# Designing a nanobody against a Comamonas fucosyltransferase

The target is 4-alpha-L-fucosyltransferase from Comamonas, possibly a single domain of it.

Target sequence: MNTDIMRVEFSHHIDASEADAEGFYEYYYEYDIYRFTLGGLSLVVRSYSDTWEQASVLRLEEAGKSRPLQPKDLKMPLVQQAREHLQSLGKQELRWFNPRHARYDPL

Starting nanobody, numbered sequentially rather than by an antibody scheme: EVQLQESGGGLVQAGGSLRLSCAASGRGFRIEPMGWFRQAPGKEREFVAEIWFIDGSTYYADSVKGRFTISRDNAKNTVYLQMNSLKPEDTAVYYCAAVLRGRTGGAYWGQGTQVTVSS

Backbone model:
């Protein structure tokens, strides 16, 4: 049985150009970041505001270094616990970025 | 649909540099991430580098770390790959990839640009 308690950190982000005189943006990204930490490993998850029911696992972080996920990582306790937490928030479409195939795969 | 246009490939001597560009047109606001892959003759296509719009995070294959730099211009939906200290092993067709962030899977790929590094 895992004795560590997963920590969840949340932040809200807007990454946008300045609006022009008519209020139009050249780009506008609004999203939430969830960072789940268990035993020195962290999982970074993004959920865009305009598709709030979807969440995508982007990367793992350990000791200040980050890497993309690999298929073998999907069975880690951190990933399983993060999945459960995200589902409890109503995130019904969970994905992870698979850099080997340049696509998002179901989690 | 997303269309990708690569440029900047060519022939260069070992130790030289090249800068690749990939411009995405269409619905660029739905793309994250963008990146580069390469394929040498007789080998499988391999990951080179990627960049994320949300925080500018970059990731590199071990074989190119410290030599290649990926960057972006959000206003133009363009990514760049600065390739320094080129080696003959870097010879390949380089493909730009753009991944839609919505519900559709898969990447859009450019047609590729040849990079040839002579010894």

All structures and mutation effects here are computed predictions, not measurements.

## 1. Position 106 in CDR3

Problem: How does the starting nanobody respond to p.Gly106Gln?

Solution: The variant is expected to be a weaker binder. Gly106 only grazes target Ala102 and Arg103, and with glutamine the model finds no reliable placement for the nanobody. The loop may need glycine's small size or flexibility. The starting design remains the running best.

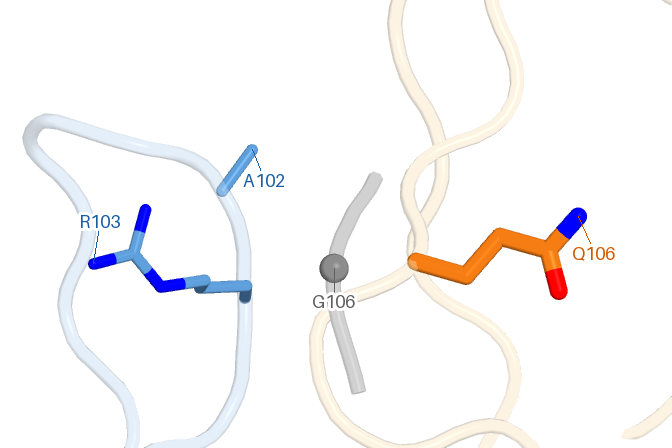
The p.Gly106Gln mutation beside target Ala102 and Arg103, with the old side chain gray, the new one orange and target residues blue. Each close-up shows one of several predicted models, with close polar atoms joined by dashes; only those that persist from model to model count as bonds in the text.

## 2. Position 54 in CDR2

Problem: What happens when p.Ile54Arg introduces a positive charge?

Solution: Predicted binding is weaker, and the mutation is dropped. Ile54 rests against target Tyr31, Arg46 and Leu58, and makes a backbone hydrogen bond to Tyr31. The variant has no dependable pose, plausibly because arginine is repelled by target Arg46 and nearby Arg59.

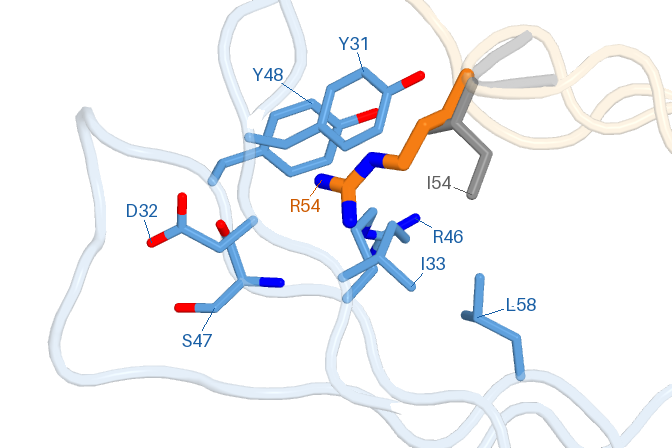
The p.Ile54Arg variant overlaid on the earlier pose, with target residues including Tyr31, Arg46 and Leu58.

## 3. Position 101 in CDR3

Problem: What does p.Arg101Leu, which exchanges a charge for a hydrocarbon, do?

Solution: This variant is less likely to bind, by the model, and is set aside. Arg101 forms a salt bridge with target Asp50, lies against Tyr48 and makes a backbone hydrogen bond to Arg95. Leucine cannot pair with aspartate, which may explain why the docking becomes uncertain.

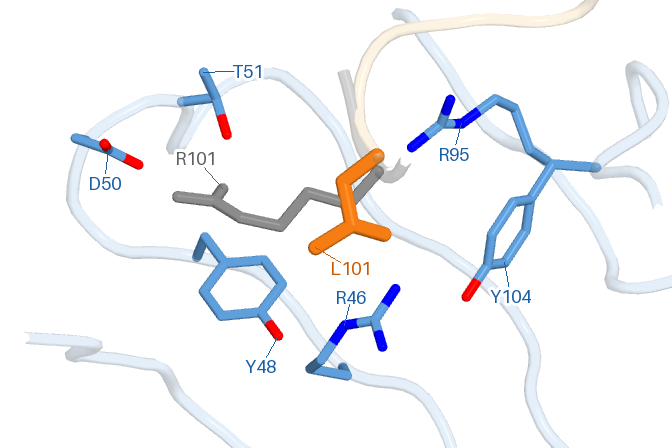
Position 101 in p.Arg101Leu, with target residues including Tyr48, Asp50 and Arg95.

## 4. Position 102 in CDR3

Problem: How does p.Gly102Leu compare with the running best?

Solution: It is predicted to bind worse, so glycine stays. Gly102 has only marginal contact with target Gln54 and Arg95, yet the leucine variant cannot be placed with confidence. Glycine can adopt backbone angles that other residues resist, and this loop may rely on them.

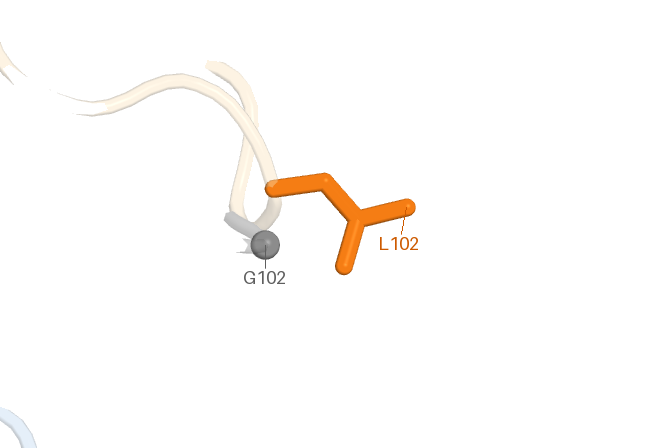
The p.Gly102Leu site, with no target residue near enough to be drawn.

## 5. Position 55 in CDR2

Problem: What is the effect of removing a negative charge with p.Asp55Ile?

Solution: The mutation is computed to be unfavorable and is not kept. Asp55 forms a salt bridge with target Arg59, while the isoleucine variant has no well-defined binding mode. A nonpolar side chain presumably leaves that arginine short of a partner.

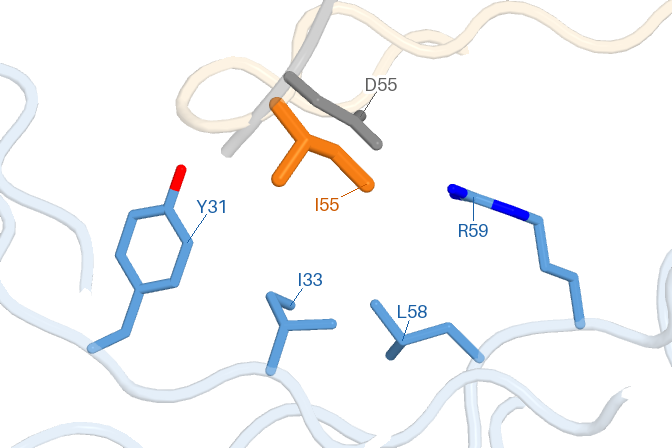
The p.Asp55Ile variant overlaid on the earlier pose, near target Tyr31, Ile33, Leu58 and Arg59.

## 6. Position 99 in CDR3

Problem: How does p.Val99Met, one hydrophobic residue for another, fare?

Solution: Predicted binding is weaker, and the starting design is still the running best. Val99 nestles among target Phe97, Ala102 and Tyr104. With methionine, no convincing complex emerges, suggesting that this spot suits a short, branched side chain better than a long, flexible one.

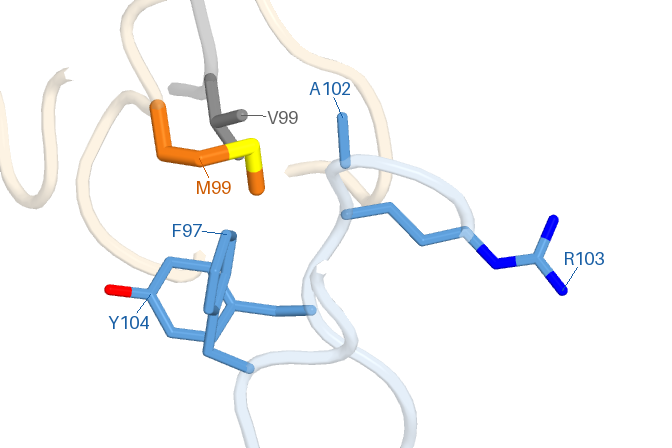
The p.Val99Met mutation among target Phe97, Ala102, Arg103 and Tyr104.

## 7. Position 59 in CDR2

Problem: What follows when p.Tyr59Phe removes a hydroxyl group?

Solution: The variant is expected to be a much stronger binder and becomes the running best. Phenylalanine keeps tyrosine's contacts with target Ser66, Arg67 and Pro68 and adds one with target Arg59. In the framework, nanobody Phe37 reaches target Arg100, while nanobody Asn74 leaves target Tyr27. The ring may settle a little differently, but these modest changes do not fully explain so large a gain.

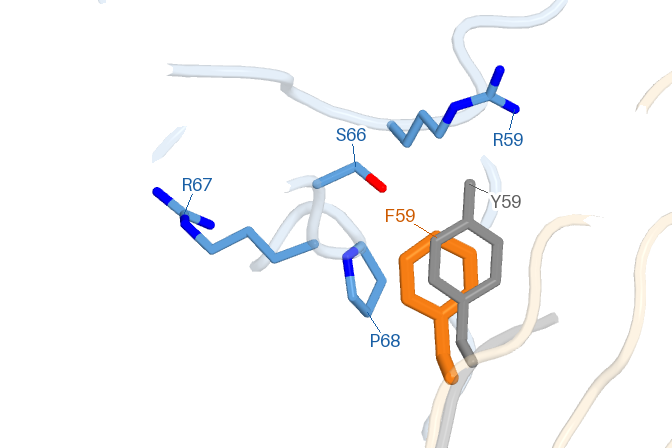
The p.Tyr59Phe mutation beside target Arg59, Ser66, Arg67 and Pro68.

## 8. Position 32 in CDR1

Problem: With Phe59 in place, what does p.Glu32Ile do?

Solution: It is predicted to bind far worse and is discarded. Glu32 makes a salt bridge with target Arg46, a hydrogen bond to Tyr48 and a backbone hydrogen bond to Tyr104. Isoleucine's side chain offers neither charge nor hydrogen bonding, and the pose becomes unreliable. The glutamate appears to be a polar anchor.

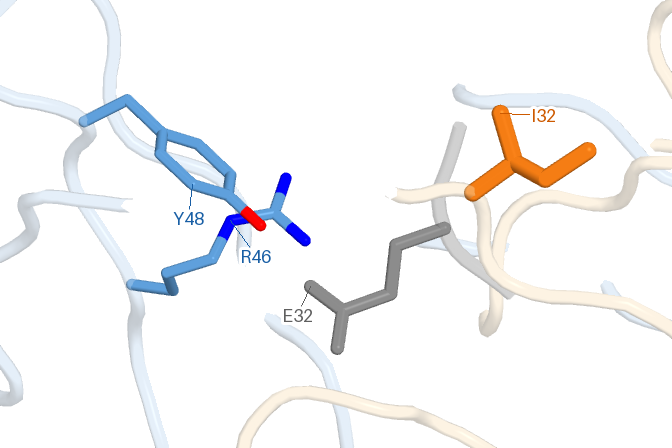
The p.Glu32Ile variant overlaid on the earlier pose, beside target Arg46 and Tyr48.

## 9. Position 102 in CDR3

Problem: How does the running best respond to p.Gly102Pro?

Solution: The variant is much less likely to bind, by the model, so Gly102 stays. In the running best, this glycine makes a backbone hydrogen bond to target Arg95. Proline has no consistent target contact, and the nanobody docks differently. Proline restricts the backbone and lacks an amide hydrogen; together with the leucine result, this suggests that the loop needs glycine's freedom.

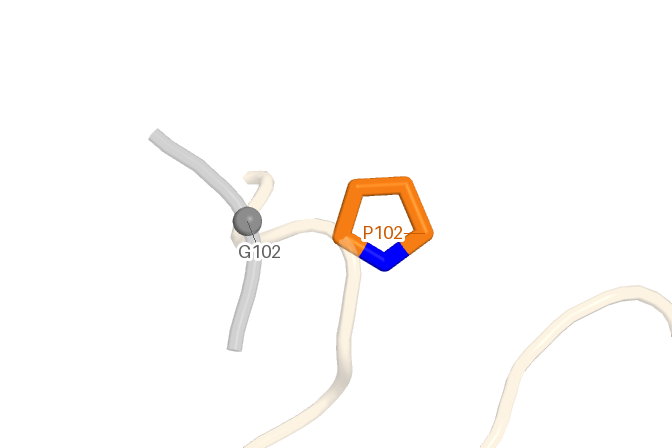
The p.Gly102Pro site, with the earlier binder overlaid on the new pose and no target residue near enough to be drawn.

## 10. Position 50 in CDR2

Problem: What comes of replacing an acid with a small hydrophobic residue in p.Glu50Val?

Solution: Predicted binding is stronger, and Val50 joins Phe59 in the running best. Glu50 merely brushes target Phe97 and Pro99, whereas valine sits against Phe97. A nonpolar side chain probably suits that ring better than a charge does.

Elsewhere, nanobody Phe47 meets target Pro99, and target Tyr104 gains a contact with nanobody Pro33 and a hydrogen bond with Trp52. Nanobody Glu32 loses its backbone hydrogen bond to that tyrosine, and Phe37 lets go of target Arg100.

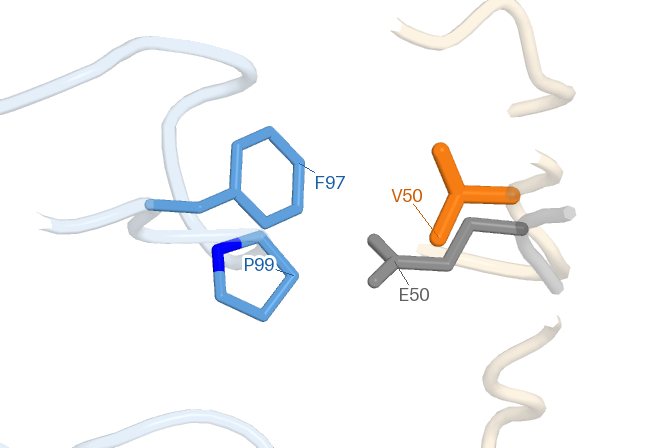
The p.Glu50Val mutation next to target Phe97 and Pro99.

## 11. Position 106 in CDR3

Problem: What does an aromatic ring, introduced by p.Gly106Tyr, do here?

Solution: The mutation is computed to be unfavorable and is left out. Glycine skims target Ala102 and Arg103, but tyrosine finds no lasting partner. Nanobody Val99 also loses target Ala102, and nanobody Ala75 loses target Tyr27. As with glutamine, the added side chain may disturb the shape of CDR3.

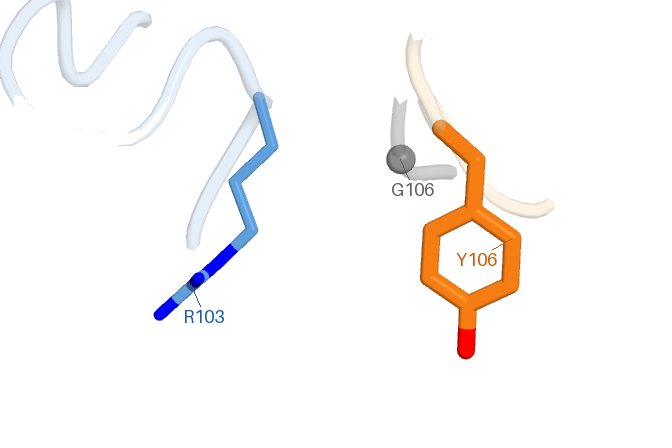
The p.Gly106Tyr mutation near target Arg103.

## 12. Position 54 in CDR2

Problem: What happens when p.Ile54Asp introduces a negative charge?

Solution: This variant is predicted to bind better and takes over as the running best. Ile54 by now touches target Tyr29, Tyr31, Arg46 and Tyr48, with a backbone hydrogen bond to Tyr31. Aspartate trades these for a salt bridge with target Arg59, and the pose shifts.

In CDR1, Arg27 gains a hydrogen bond to the backbone of target Glu26, Gly28 makes a backbone hydrogen bond to target Tyr29, and Arg30 switches its salt bridge from target Asp50 to Asp15. Nanobody Pro33 and Trp52 lose their recent links to target Tyr104. Arginine at position 54 was unfavorable in the starting design, so both results fit a preference for negative over positive charge, although the wider rearrangement may contribute.

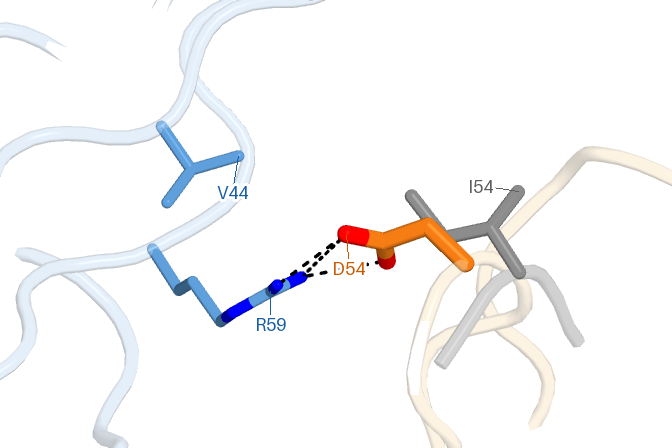
The p.Ile54Asp mutation near target Val44 and Arg59, with the earlier binder overlaid on the new pose.

## 13. Position 104 in CDR3

Problem: How does the larger side chain of p.Thr104Tyr affect the design?

Solution: Predicted binding is essentially unchanged, and the running best keeps threonine. Thr104 has no persistent target contact, while the new ring reaches the target's Tyr104, Asp105 and Pro106. Meanwhile, nanobody Arg27 loses its hydrogen bond to the backbone of target Glu26. The changes may cancel, or the added contacts may simply be worth little.

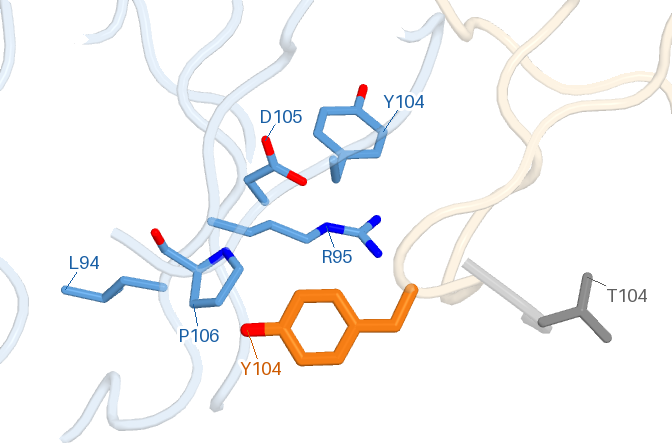
The p.Thr104Tyr mutation near target Tyr104, Asp105 and Pro106, with the earlier binder overlaid on the new pose.

## 14. Position 59 in CDR2

Problem: What does restoring the original tyrosine with p.Phe59Tyr do?

Solution: The variant is expected to bind about as well as the running best, which retains Phe59. Both rings lie against target Arg67 and Pro68. Phenylalanine's earlier advantage therefore seems to depend on context: with Val50, Asp54 and the shifted pose, the hydroxyl makes little difference.

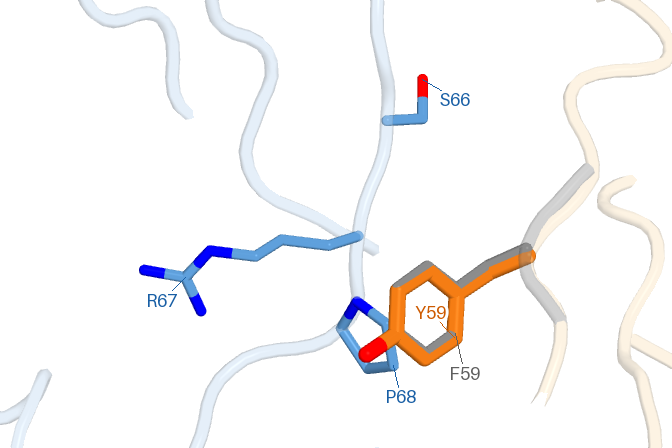
The p.Phe59Tyr mutation beside target Ser66, Arg67 and Pro68.

## 15. Position 100 in CDR3

Problem: What results from shortening a hydrophobic side chain with p.Leu100Val?

Solution: The mutation is computed to be favorable and enters the running best. Leu100 hardly reaches target Tyr104, and valine has no regular target contact. Nanobody Glu32 now leans against that tyrosine, while Arg27 loses its hydrogen bond to the backbone of target Glu26. The benefit is probably indirect, perhaps through loop shape, as the contacts alone do not account for it.

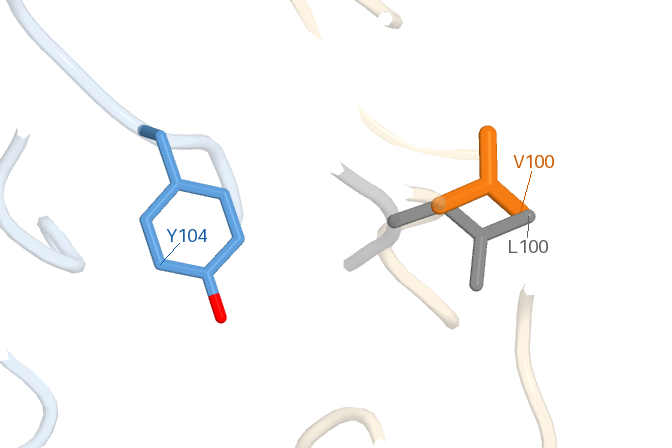
The p.Leu100Val mutation near target Tyr104.

## 16. Position 107 in CDR3

Problem: What results from enlarging a hydrophobic side chain with p.Ala107Ile?

Solution: The variant is expected to be a far weaker binder, so Ala107 stays. Alanine touches target Ala102, and isoleucine extends to Phe97 and Arg103 as well. However, the pose shifts: in CDR1, Arg30 loses contact with target Tyr27, and Ile31 with target Tyr29 and Tyr31. The extra bulk seems to lever the nanobody away from those tyrosines.

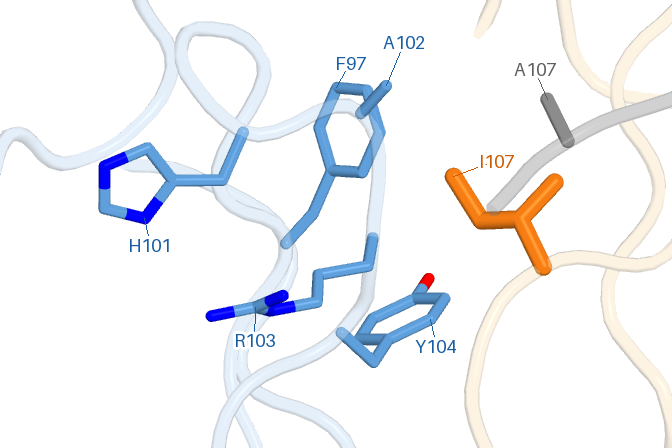
The p.Ala107Ile mutation among target Phe97, His101, Ala102, Arg103 and Tyr104.

## What this target wants from a binder

The overall best design carries p.Glu50Val/p.Ile54Asp/p.Tyr59Phe/p.Leu100Val. It is predicted to bind far better than the starting nanobody, and its interface is modelled with confidence.

Final sequence: EVQLQESGGGLVQAGGSLRLSCAASGRGFRIEPMGWFRQAPGKEREFVAVIWFDDGSTFYADSVKGRFTISRDNAKNTVYLQMNSLKPEDTAVYYCAAVVRGRTGGAYWGQGTQVTVSS

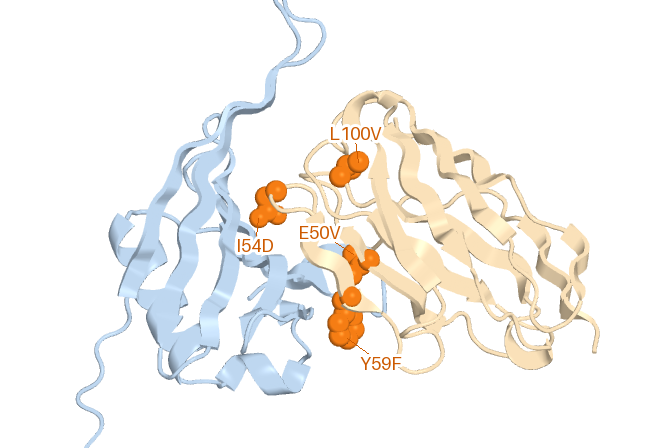
The final complex, with the target pale blue, the binder pale orange and side chains that differ from the start as orange spheres.

The predictions favor matched charges. Nanobody Glu32 pairs with target Arg46 and hydrogen-bonds to Tyr48 and Tyr104, nanobody Asp54 and Asp55 share target Arg59, and nanobody Arg101 pairs with target Asp50. Nanobody Arg30 also pairs with target Asp15, though no variant tests it.

They also favor compact hydrophobic side chains around target Phe97 and Ala102, supplied by nanobody Pro33, Val50, Val99 and Ala107, with framework Phe37, Phe47 and Trp109 covering target Pro99 and Ala102 between them. Nanobody Ile31 lies against the target's Tyr29, Tyr31 and Tyr48. Trp52 and an aromatic ring at nanobody position 59, phenylalanine or tyrosine in the later pose, cover target Arg67 and Pro68. Within CDR3, the model prefers valine to leucine at 100 and keeps glycine at 102 and 106.

The predictions argue against hydrophobic replacements for the nanobody's charges at 32, 55 and 101, a positive charge at 54, and added bulk at 99, 102, 106 or 107. Extra contacts at one position are no guarantee of stronger predicted binding, especially when they displace the rest of the interface.